Interviewer: The target is arsenate reductase: MIKMYGIKNCDTIKKAQKFLINHQVDFEFIDFRDNPIDKTKLQTFVDKLTWEKLINKRSITYRNLNDEEKDNITLELVLKNPTLIKRPVLVTNNDIMVGFSEKSYLELC

The starting binder is an antibody Fv: VH: QVQLQESGPGLVKPSETLSLTCTVSGFSVSSYFWHWVRQAPGKGLEWLGVISRNGQTFYNTPFTSRLTISVDTSKNQFSLKLSSVTAADTAVYYCARTDPSPLDHWGQGTLVTVSS VL: EIVLTQSPDFQSVTPKEKVTITCRASQSVYYFLHWYQQKPDQSPKLLIKHISTLASGIPSRFSGSGSGTDFTLTINSLEAEDAATYYCQQNFNLPLTFGQGTKLEIK

Predicted starting complex, target first:
Amino acid sequence: MIKMYGIKNCDTIKKAQKFLINHQVDFEFIDFRDNPIDKTKLQTFVDKLTWEKLINKRSITYRNLNDEEKDNITLELVLKNPTLIKRPVLVTNNDIMVGFSEKSYLELC
Amino acid sequence: QVQLQESGPGLVKPSETLSLTCTVSGFSVSSYFWHWVRQAPGKGLEWLGVISRNGQTFYNTPFTSRLTISVDTSKNQFSLKLSSVTAADTAVYYCARTDPSPLDHWGQGTLVTVSS
Amino acid sequence: EIVLTQSPDFQSVTPKEKVTITCRASQSVYYFLHWYQQKPDQSPKLLIKHISTLASGIPSRFSGSGSGTDFTLTINSLEAEDAATYYCQQNFNLPLTFGQGTKLEIK
């Protein structure tokens, strides 16, 4: 089962869900606010993607970090500030993807 | 043999709720994606919305505040409710199926007239 | 929303002639372009899926071609029974959209 992580009312999440529904791809949505990410799950994302790909450097949360925090992103920092995570995070059998694009999601079809 | 059959009132008064049911035979309603499409007399086809096999819905923009699509697995049916209707909602309403094909099975259609 | 524009709106044709109907999409729909036939007082019937694949039971005189934004339905030797309205339809993105329709009549 494909799992999509994010925040329910985000425009990018809505676009991703709409695309998957339209292309008849089954998925489960997991809202970070209802189901806070645990350390094990976050470590799995980081191992596959690295912090470079996973962290939304354009978020207000990231911009509010000091220079030391920006230079040394840790599991603990991100667990306390889950809005640092790019969304959606899409977990398939074979891959973990961040963000939404029609081109990348078309490959799931 | 797969059949889709629309049912519901043919006449609905303005401001009331249009309610239609599509009865599915030959397959489980839980196995496919289900759509409603309408056609005003003499006009083209207008897609209204879809419900996934997991119960997720998407409605065409003009209808997001008025349209509800739902599934009743015990009766093997899915349904449409369109609230606050006007004469502009007069149309033939079709239920249809996708997965894996595009809209490959259609009901016969039912005319709903919105009139005082 | 993806707009599909068909041409022509109407065509009166002689039996056994070749008929061409075009559909232009406002953005790429990749291969998610389909054609439907609708006869008076009947439900639409899937004719061609994914640009060029004939649906089950559709005669070989029907064919489809195109890519991206520009698509064509061809009837190579028109039969009297082919008098109908033809719609292109995309399902690359929601909402699903149809062309405005092309009505074919027999001369």

Where do they meet?

Designer: At the target's helix around Lys18 to His23, the following loop from Gln24 to Phe27, and Glu102 and Leu106 on another helix. H: and L: mark the binder's heavy and light chains, each numbered sequentially; target residues have no prefix. All structures and binding effects here are model predictions, and experiments might show otherwise.

Interviewer: The first trial combines H:F33H, H:N54R, H:D99Q and L:F92Q. H:Phe33 rests against Ile21 and Gln24, H:Asn54 grazes Asp26 and Phe27, and H:Asp99 hydrogen-bonds to Gln24. L:Phe92 covers Phe19, Glu102 and Leu106, its backbone bonding to Asn22 and His23. Is binding better or worse?

Designer: Far worse, as predicted, so the start remains our template, the best design so far. No reliable binding arrangement emerges. Removing both phenylalanines may cost important packing, but no replacement is isolated.

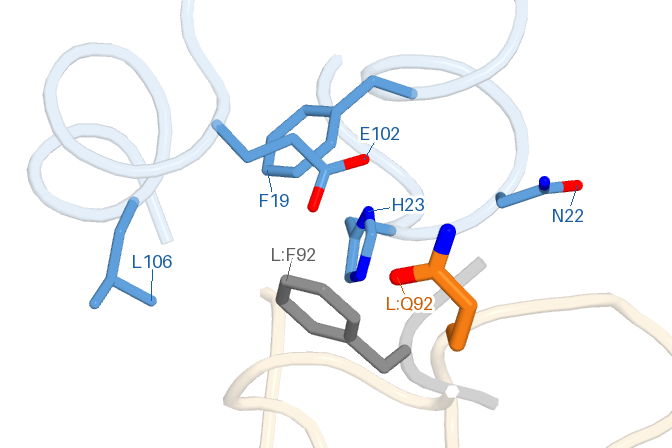
L:F92Q beside Phe19, Asn22, His23, Glu102 and Leu106, with the old side chain gray, the new one orange and target residues blue. These views use one predicted model apiece and draw its polar contacts as dashes; the text follows the consensus of the predictions, so the two can differ.

Interviewer: Next come H:Q56N, H:F58E, H:T98S and L:L96Y. H:Gln56 contacts Ile21 and Phe27, H:Phe58 meets Lys18, H:Thr98 hydrogen-bonds to Gln24, and L:Leu96 brushes Asn22. True or false: this variant binds less tightly.

Designer: True, predicted binding falls sharply, and the template stays. The model cannot place this variant with confidence, so contacts offer no explanation.

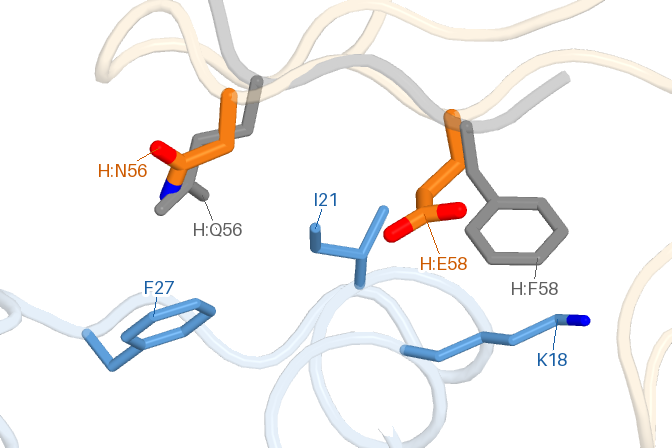
H:F58E and H:Q56N with Lys18, Ile21 and Phe27.

Interviewer: Would H:Q56L with L:N91T strengthen the grip? H:Gln56 lies against Ile21 and Phe27, and the backbone of L:Asn91 bonds to Asn22.

Designer: Yes, predicted binding strengthens, and both enter the template. H:Leu56 packs against Ile21 and L:Thr91 keeps the backbone bond, although H:Asp99 loses its bond to Gln24 in this model. Leucine plausibly suits the nonpolar Ile21 better than glutamine does, but either replacement could be responsible.

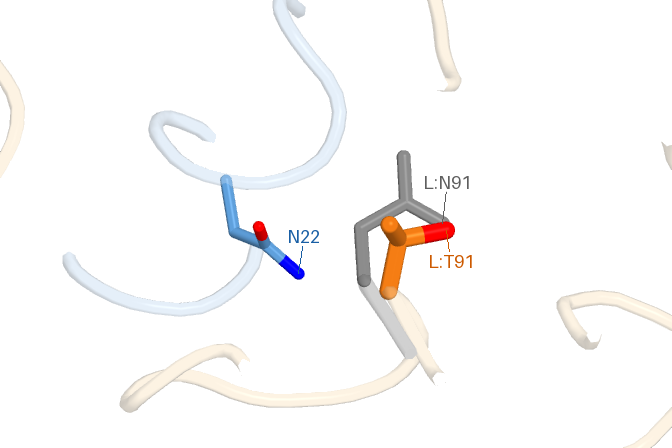
L:N91T beside Asn22.

Interviewer: Now H:P100K, L:F92Y, L:N93H and L:L96N. H:Pro100 and L:Leu96 only skim Gln24 and Asn22, respectively. L:Phe92 covers Phe19, Glu102 and Leu106, and L:Asn93 bonds to Glu102. Better or worse than the template?

Designer: Better; computed binding improves, and all four carry forward. L:Tyr92 keeps the backbone bonds to Asn22 and His23 and adds a hydrogen bond to Glu102, which L:His93 both bonds to and leans on. L:Asn96 bonds to Asn22, and the backbone of H:Lys100 to Gln24, while H:Phe58 loses a contact with Ile21. The group probably helps by giving polar target side chains more partners.

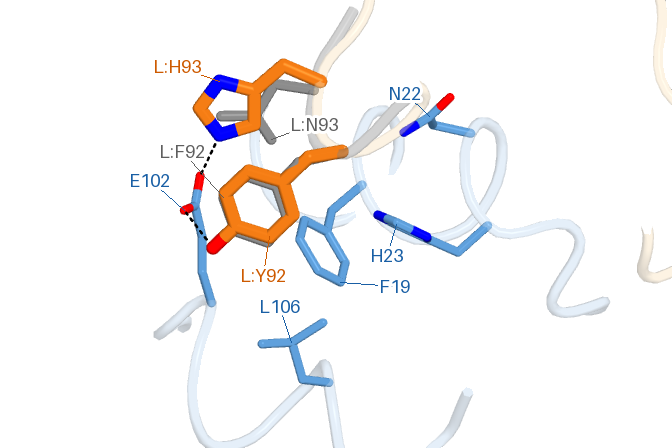
L:F92Y and L:N93H with Phe19, Asn22, His23, Glu102 and Leu106.

Interviewer: Take H:D99L, H:S101H, L:T91N and L:L94G. In this template, H:Asp99 again bonds to Gln24, which H:Ser101 grazes. L:Thr91 bonds to Asn22, and L:Leu94 contacts Lys18 and Asn22. True or false: binding weakens.

Designer: False; predicted binding is roughly equal, so the template stands. H:Leu99 and L:Gly94 hardly reach the target, H:His101 has no lasting contact, and H:Lys100 and L:Tyr92 lose backbone bonding to Gln24 and Asn22, respectively. New bonds, from L:Asn91 to His23 and H:Asn54 to Phe27, may compensate.

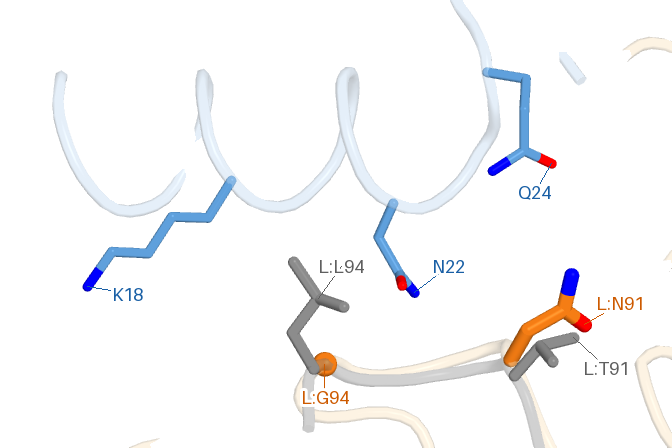
L:T91N and L:L94G with Lys18, Asn22 and Gln24.

Interviewer: Would H:F33S, H:R53Q, H:F58R and L:F32L tighten the hold? H:Phe33 meets Ile21 and Gln24, H:Arg53 forms a salt bridge with Asp26, H:Phe58 meets Lys18, and L:Phe32 covers His23 and Leu106.

Designer: No, the modelled hold is much weaker, and none is kept. With no trustworthy structure, I can only suspect lost aromatic packing, the missing salt bridge, or a positive charge beside Lys18.

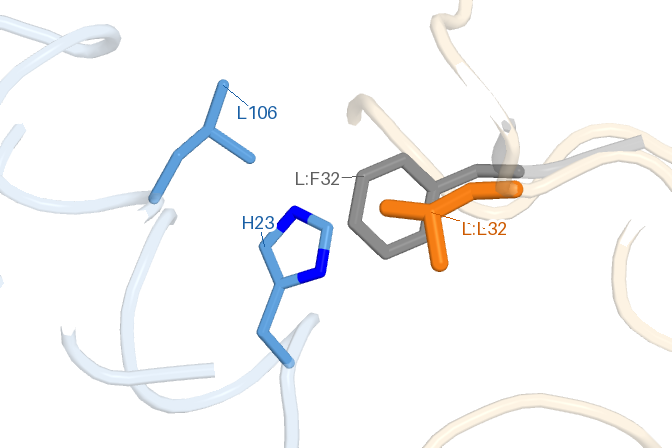
L:F32L with His23 and Leu106, the variant laid onto the template's pose.

Interviewer: Suppose I'm considering ordering L:Y92W with L:L94Y. L:Tyr92 touches Phe19 and Leu106 and bonds to Glu102; L:Leu94 touches Asn22 and Lys18, its backbone bonding to the latter. Better or worse?

Designer: Worse; expected binding drops, and the template stays. L:Trp92 packs broadly but lacks the Glu102 hydrogen bond. L:Tyr94 keeps the packing without the backbone bond, and H:Thr98 loses its bond to Gln24. Extra bulk seems a poor exchange for those polar contacts.

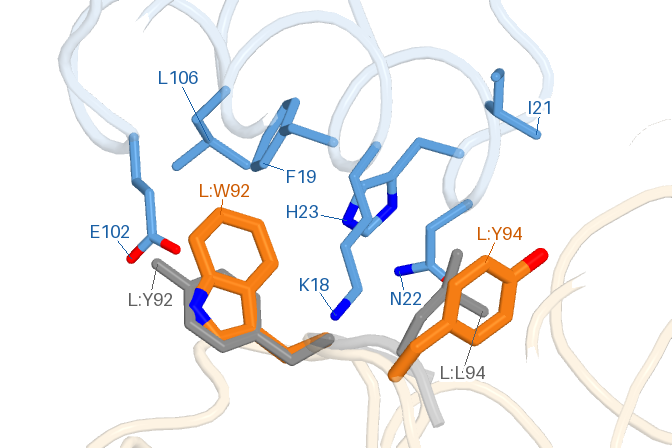
L:Y92W and L:L94Y with target residues including Lys18, Asn22, Glu102 and Leu106.

Interviewer: Next are H:T98S and L:N96R, where the old residues hydrogen-bond to Gln24 and Asn22, respectively. True or false: this pair binds less tightly.

Designer: False; the prediction is about level, and the template is unchanged. H:Ser98 still bonds to Gln24, while L:Arg96 bonds to Asn22's side chain and backbone. Both apparently fill their predecessors' roles.

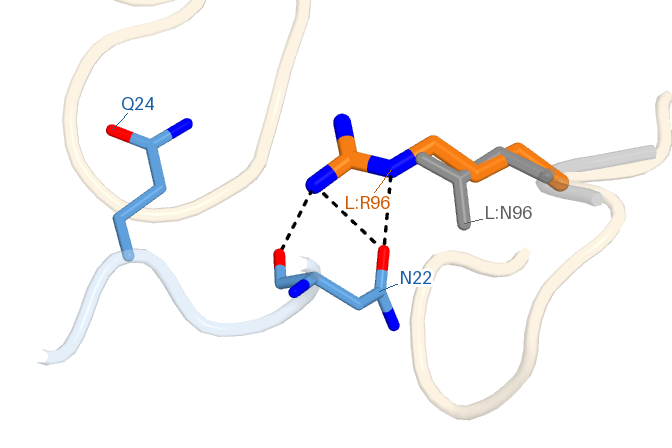
L:N96R with Asn22 and Gln24.

Interviewer: Would L:T91N with L:Y92F strengthen binding? Both old residues bond to Asn22 through their backbones, and L:Tyr92 also bonds to His23 and Glu102.

Designer: No, it weakens the predicted grip, so neither is adopted. The backbone bonds survive, but L:Phe92 merely rests against Glu102. As with tryptophan, this suggests that tyrosine's hydroxyl matters, though L:T91N may contribute.

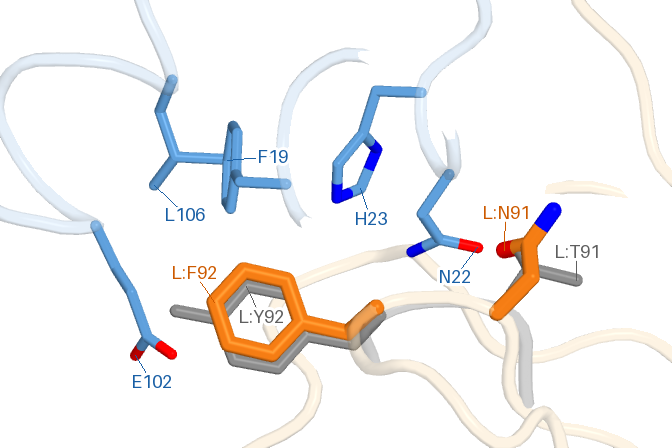
L:Y92F and L:T91N with Phe19, Asn22, His23, Glu102 and Leu106.

Interviewer: What about H:F33L with L:Y31G? H:Phe33 sits against Ile21 and Gln24, while L:Tyr31 just reaches Cys109. Better or worse?

Designer: Neither; computed binding is about the same, and the template stays. H:Leu33 retains Gln24 but not Ile21, L:Gly31 makes no stable contact, and H:Thr98 loses its Gln24 bond. H:Phe58 picks up Ile21, perhaps offsetting the losses.

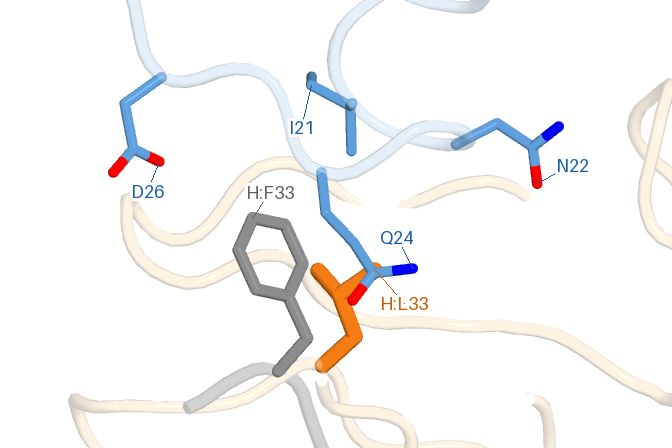
H:F33L with Ile21, Asn22, Gln24 and Asp26.

Interviewer: Now H:F58Y, L:Y30G, L:Y31D and L:L94R. H:Phe58 and L:Leu94 both contact Lys18, L:Tyr30 lies on Leu106, and L:Tyr31 brushes Cys109. True or false: binding is weaker.

Designer: True, far weaker in the prediction, and all are dropped. The variant's placement is uncertain. Arginine might repel Lys18, and glycine would give up packing against Leu106, but neither is tested alone.

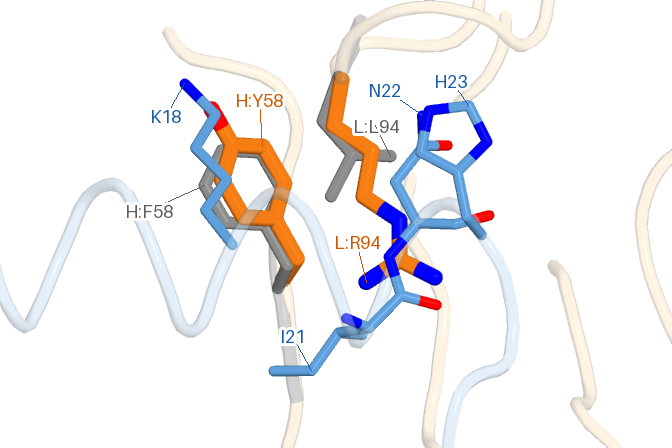
L:L94R and H:F58Y with Lys18, Ile21, Asn22 and His23, the variant overlaid on the template's pose.

Interviewer: Would H:T98S, H:K100F, L:Y30R and L:Y92G improve the grip? H:Thr98 and H:Lys100 bond to Gln24, L:Tyr30 meets Leu106, and L:Tyr92 contacts both helices.

Designer: No, predicted binding weakens greatly, and the template holds. No dependable complex appears. Removing the ring of L:Tyr92 is a plausible cause, since glycine offers neither its packing nor its hydroxyl, though the other replacements may matter too.

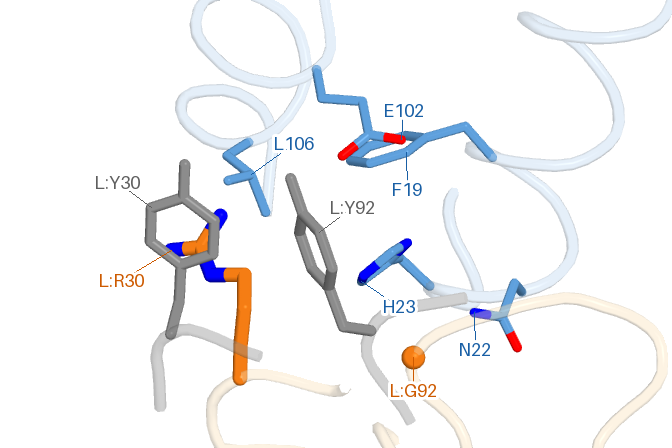
L:Y92G and L:Y30R with Phe19, Asn22, His23, Glu102 and Leu106.

Interviewer: Consider H:F33Y with H:F58E. H:Phe33 contacts Ile21 and Gln24, and H:Phe58 contacts Lys18. Does this bind better or worse?

Designer: Better; modelled binding improves, and both join the template. H:Tyr33 keeps the packing and adds a hydrogen bond to Asp26. H:Glu58 lies against Lys18 and Ile21, and the backbone of H:Ser101 gains a bond to Gln24. The hydroxyl may help, as may negative charge near Lys18, although no salt bridge appears there. H:F58E also belongs to the much weaker second trial, so a group's result need not apply to each member.

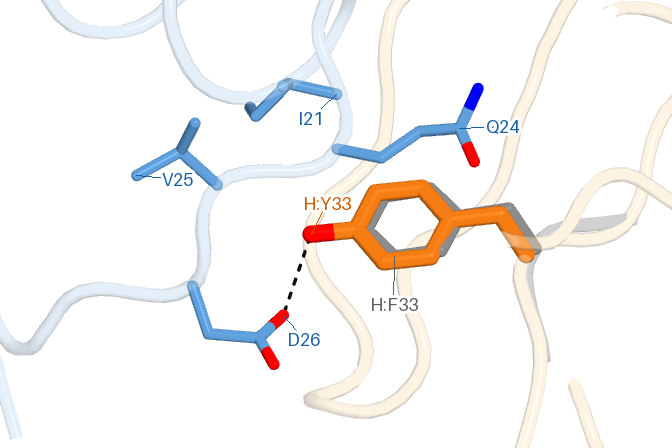
H:F33Y with Ile21, Gln24, Val25 and Asp26.

Interviewer: Next, H:Y33V, H:T98E, L:F32Y and L:Y92R. H:Tyr33 bonds to Asp26, H:Thr98 to Gln24 and L:Tyr92 to Glu102, while L:Phe32 covers His23 and Leu106. True or false: the variant binds less tightly.

Designer: True, by a large predicted margin, so the template stays. The model settles on no convincing arrangement. Losing both tyrosines could remove packing and hydrogen bonds across the site.

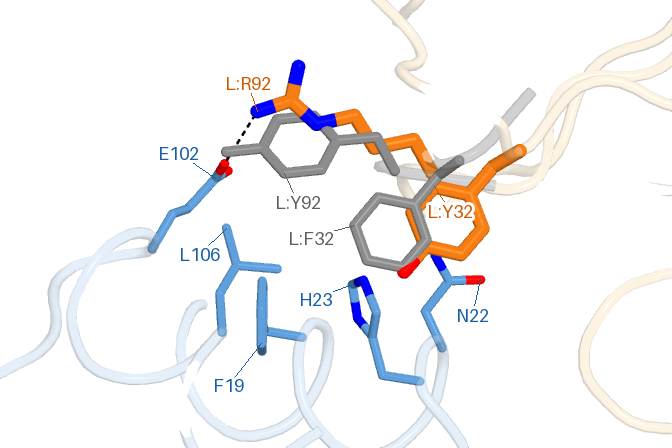
L:Y92R and L:F32Y with Phe19, Asn22, His23, Glu102 and Leu106.

Interviewer: Would H:T57I with H:S101T strengthen the hold? H:Thr57 grazes Ile21, and the backbone of H:Ser101 bonds to Gln24.

Designer: No, expected binding stays roughly where it is, and neither is kept. H:Ile57 has no consistent contact, and H:Thr101 preserves the backbone bond, which probably depends little on this small side-chain change.

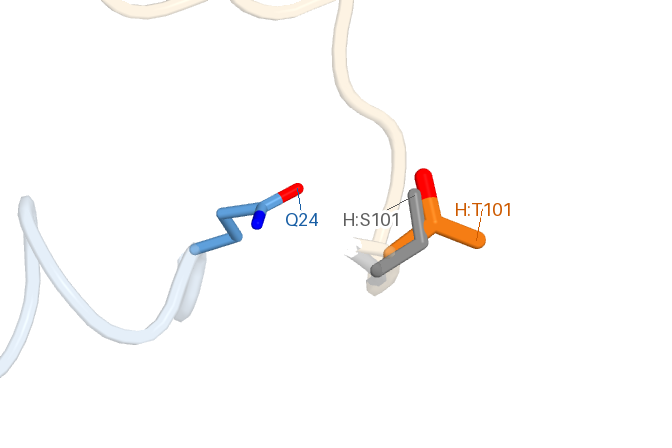
H:S101T beside Gln24.

Interviewer: Which design is best overall?

Designer: The one carrying H:F33Y, H:Q56L, H:F58E, H:P100K, L:N91T, L:F92Y, L:N93H and L:L96N. It has a confidently modelled interface and is predicted to bind far better than the start: VH: QVQLQESGPGLVKPSETLSLTCTVSGFSVSSYYWHWVRQAPGKGLEWLGVISRNGLTEYNTPFTSRLTISVDTSKNQFSLKLSSVTAADTAVYYCARTDKSPLDHWGQGTLVTVSS VL: EIVLTQSPDFQSVTPKEKVTITCRASQSVYYFLHWYQQKPDQSPKLLIKHISTLASGIPSRFSGSGSGTDFTLTINSLEAEDAATYYCQQTYHLPNTFGQGTKLEIK

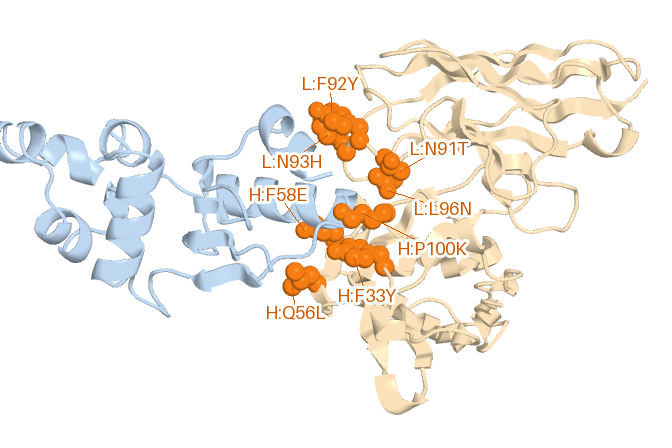
The whole final complex, with the target pale blue, the binder pale orange and side chains that differ from the start as orange spheres.

Interviewer: What does this target want from a binder?

Designer: The predictions favor rings that both pack and hydrogen-bond to its acidic residues: H:Tyr33 at Asp26, and L:Tyr92 with L:His93 at Glu102. They favor nonpolar cover from H:Leu56 over Ile21 and Phe27, and from L:Phe32 over His23 and Leu106. The best design also matches charges, with H:Arg53 at Asp26 and H:Glu58 near Lys18, where L:Leu94 packs too.

The amides of Asn22 and Gln24 take polar partners: L:Asn96, a small hydroxyl side chain like H:Thr98, and the backbones of both chains' third binding loops.

Because replacements come in groups, individual preferences remain inferences. Still, the predictions favor avoiding positive charge near Lys18, the removal of several interface rings together, and anything at L:Tyr92 that gives up its ring or hydroxyl.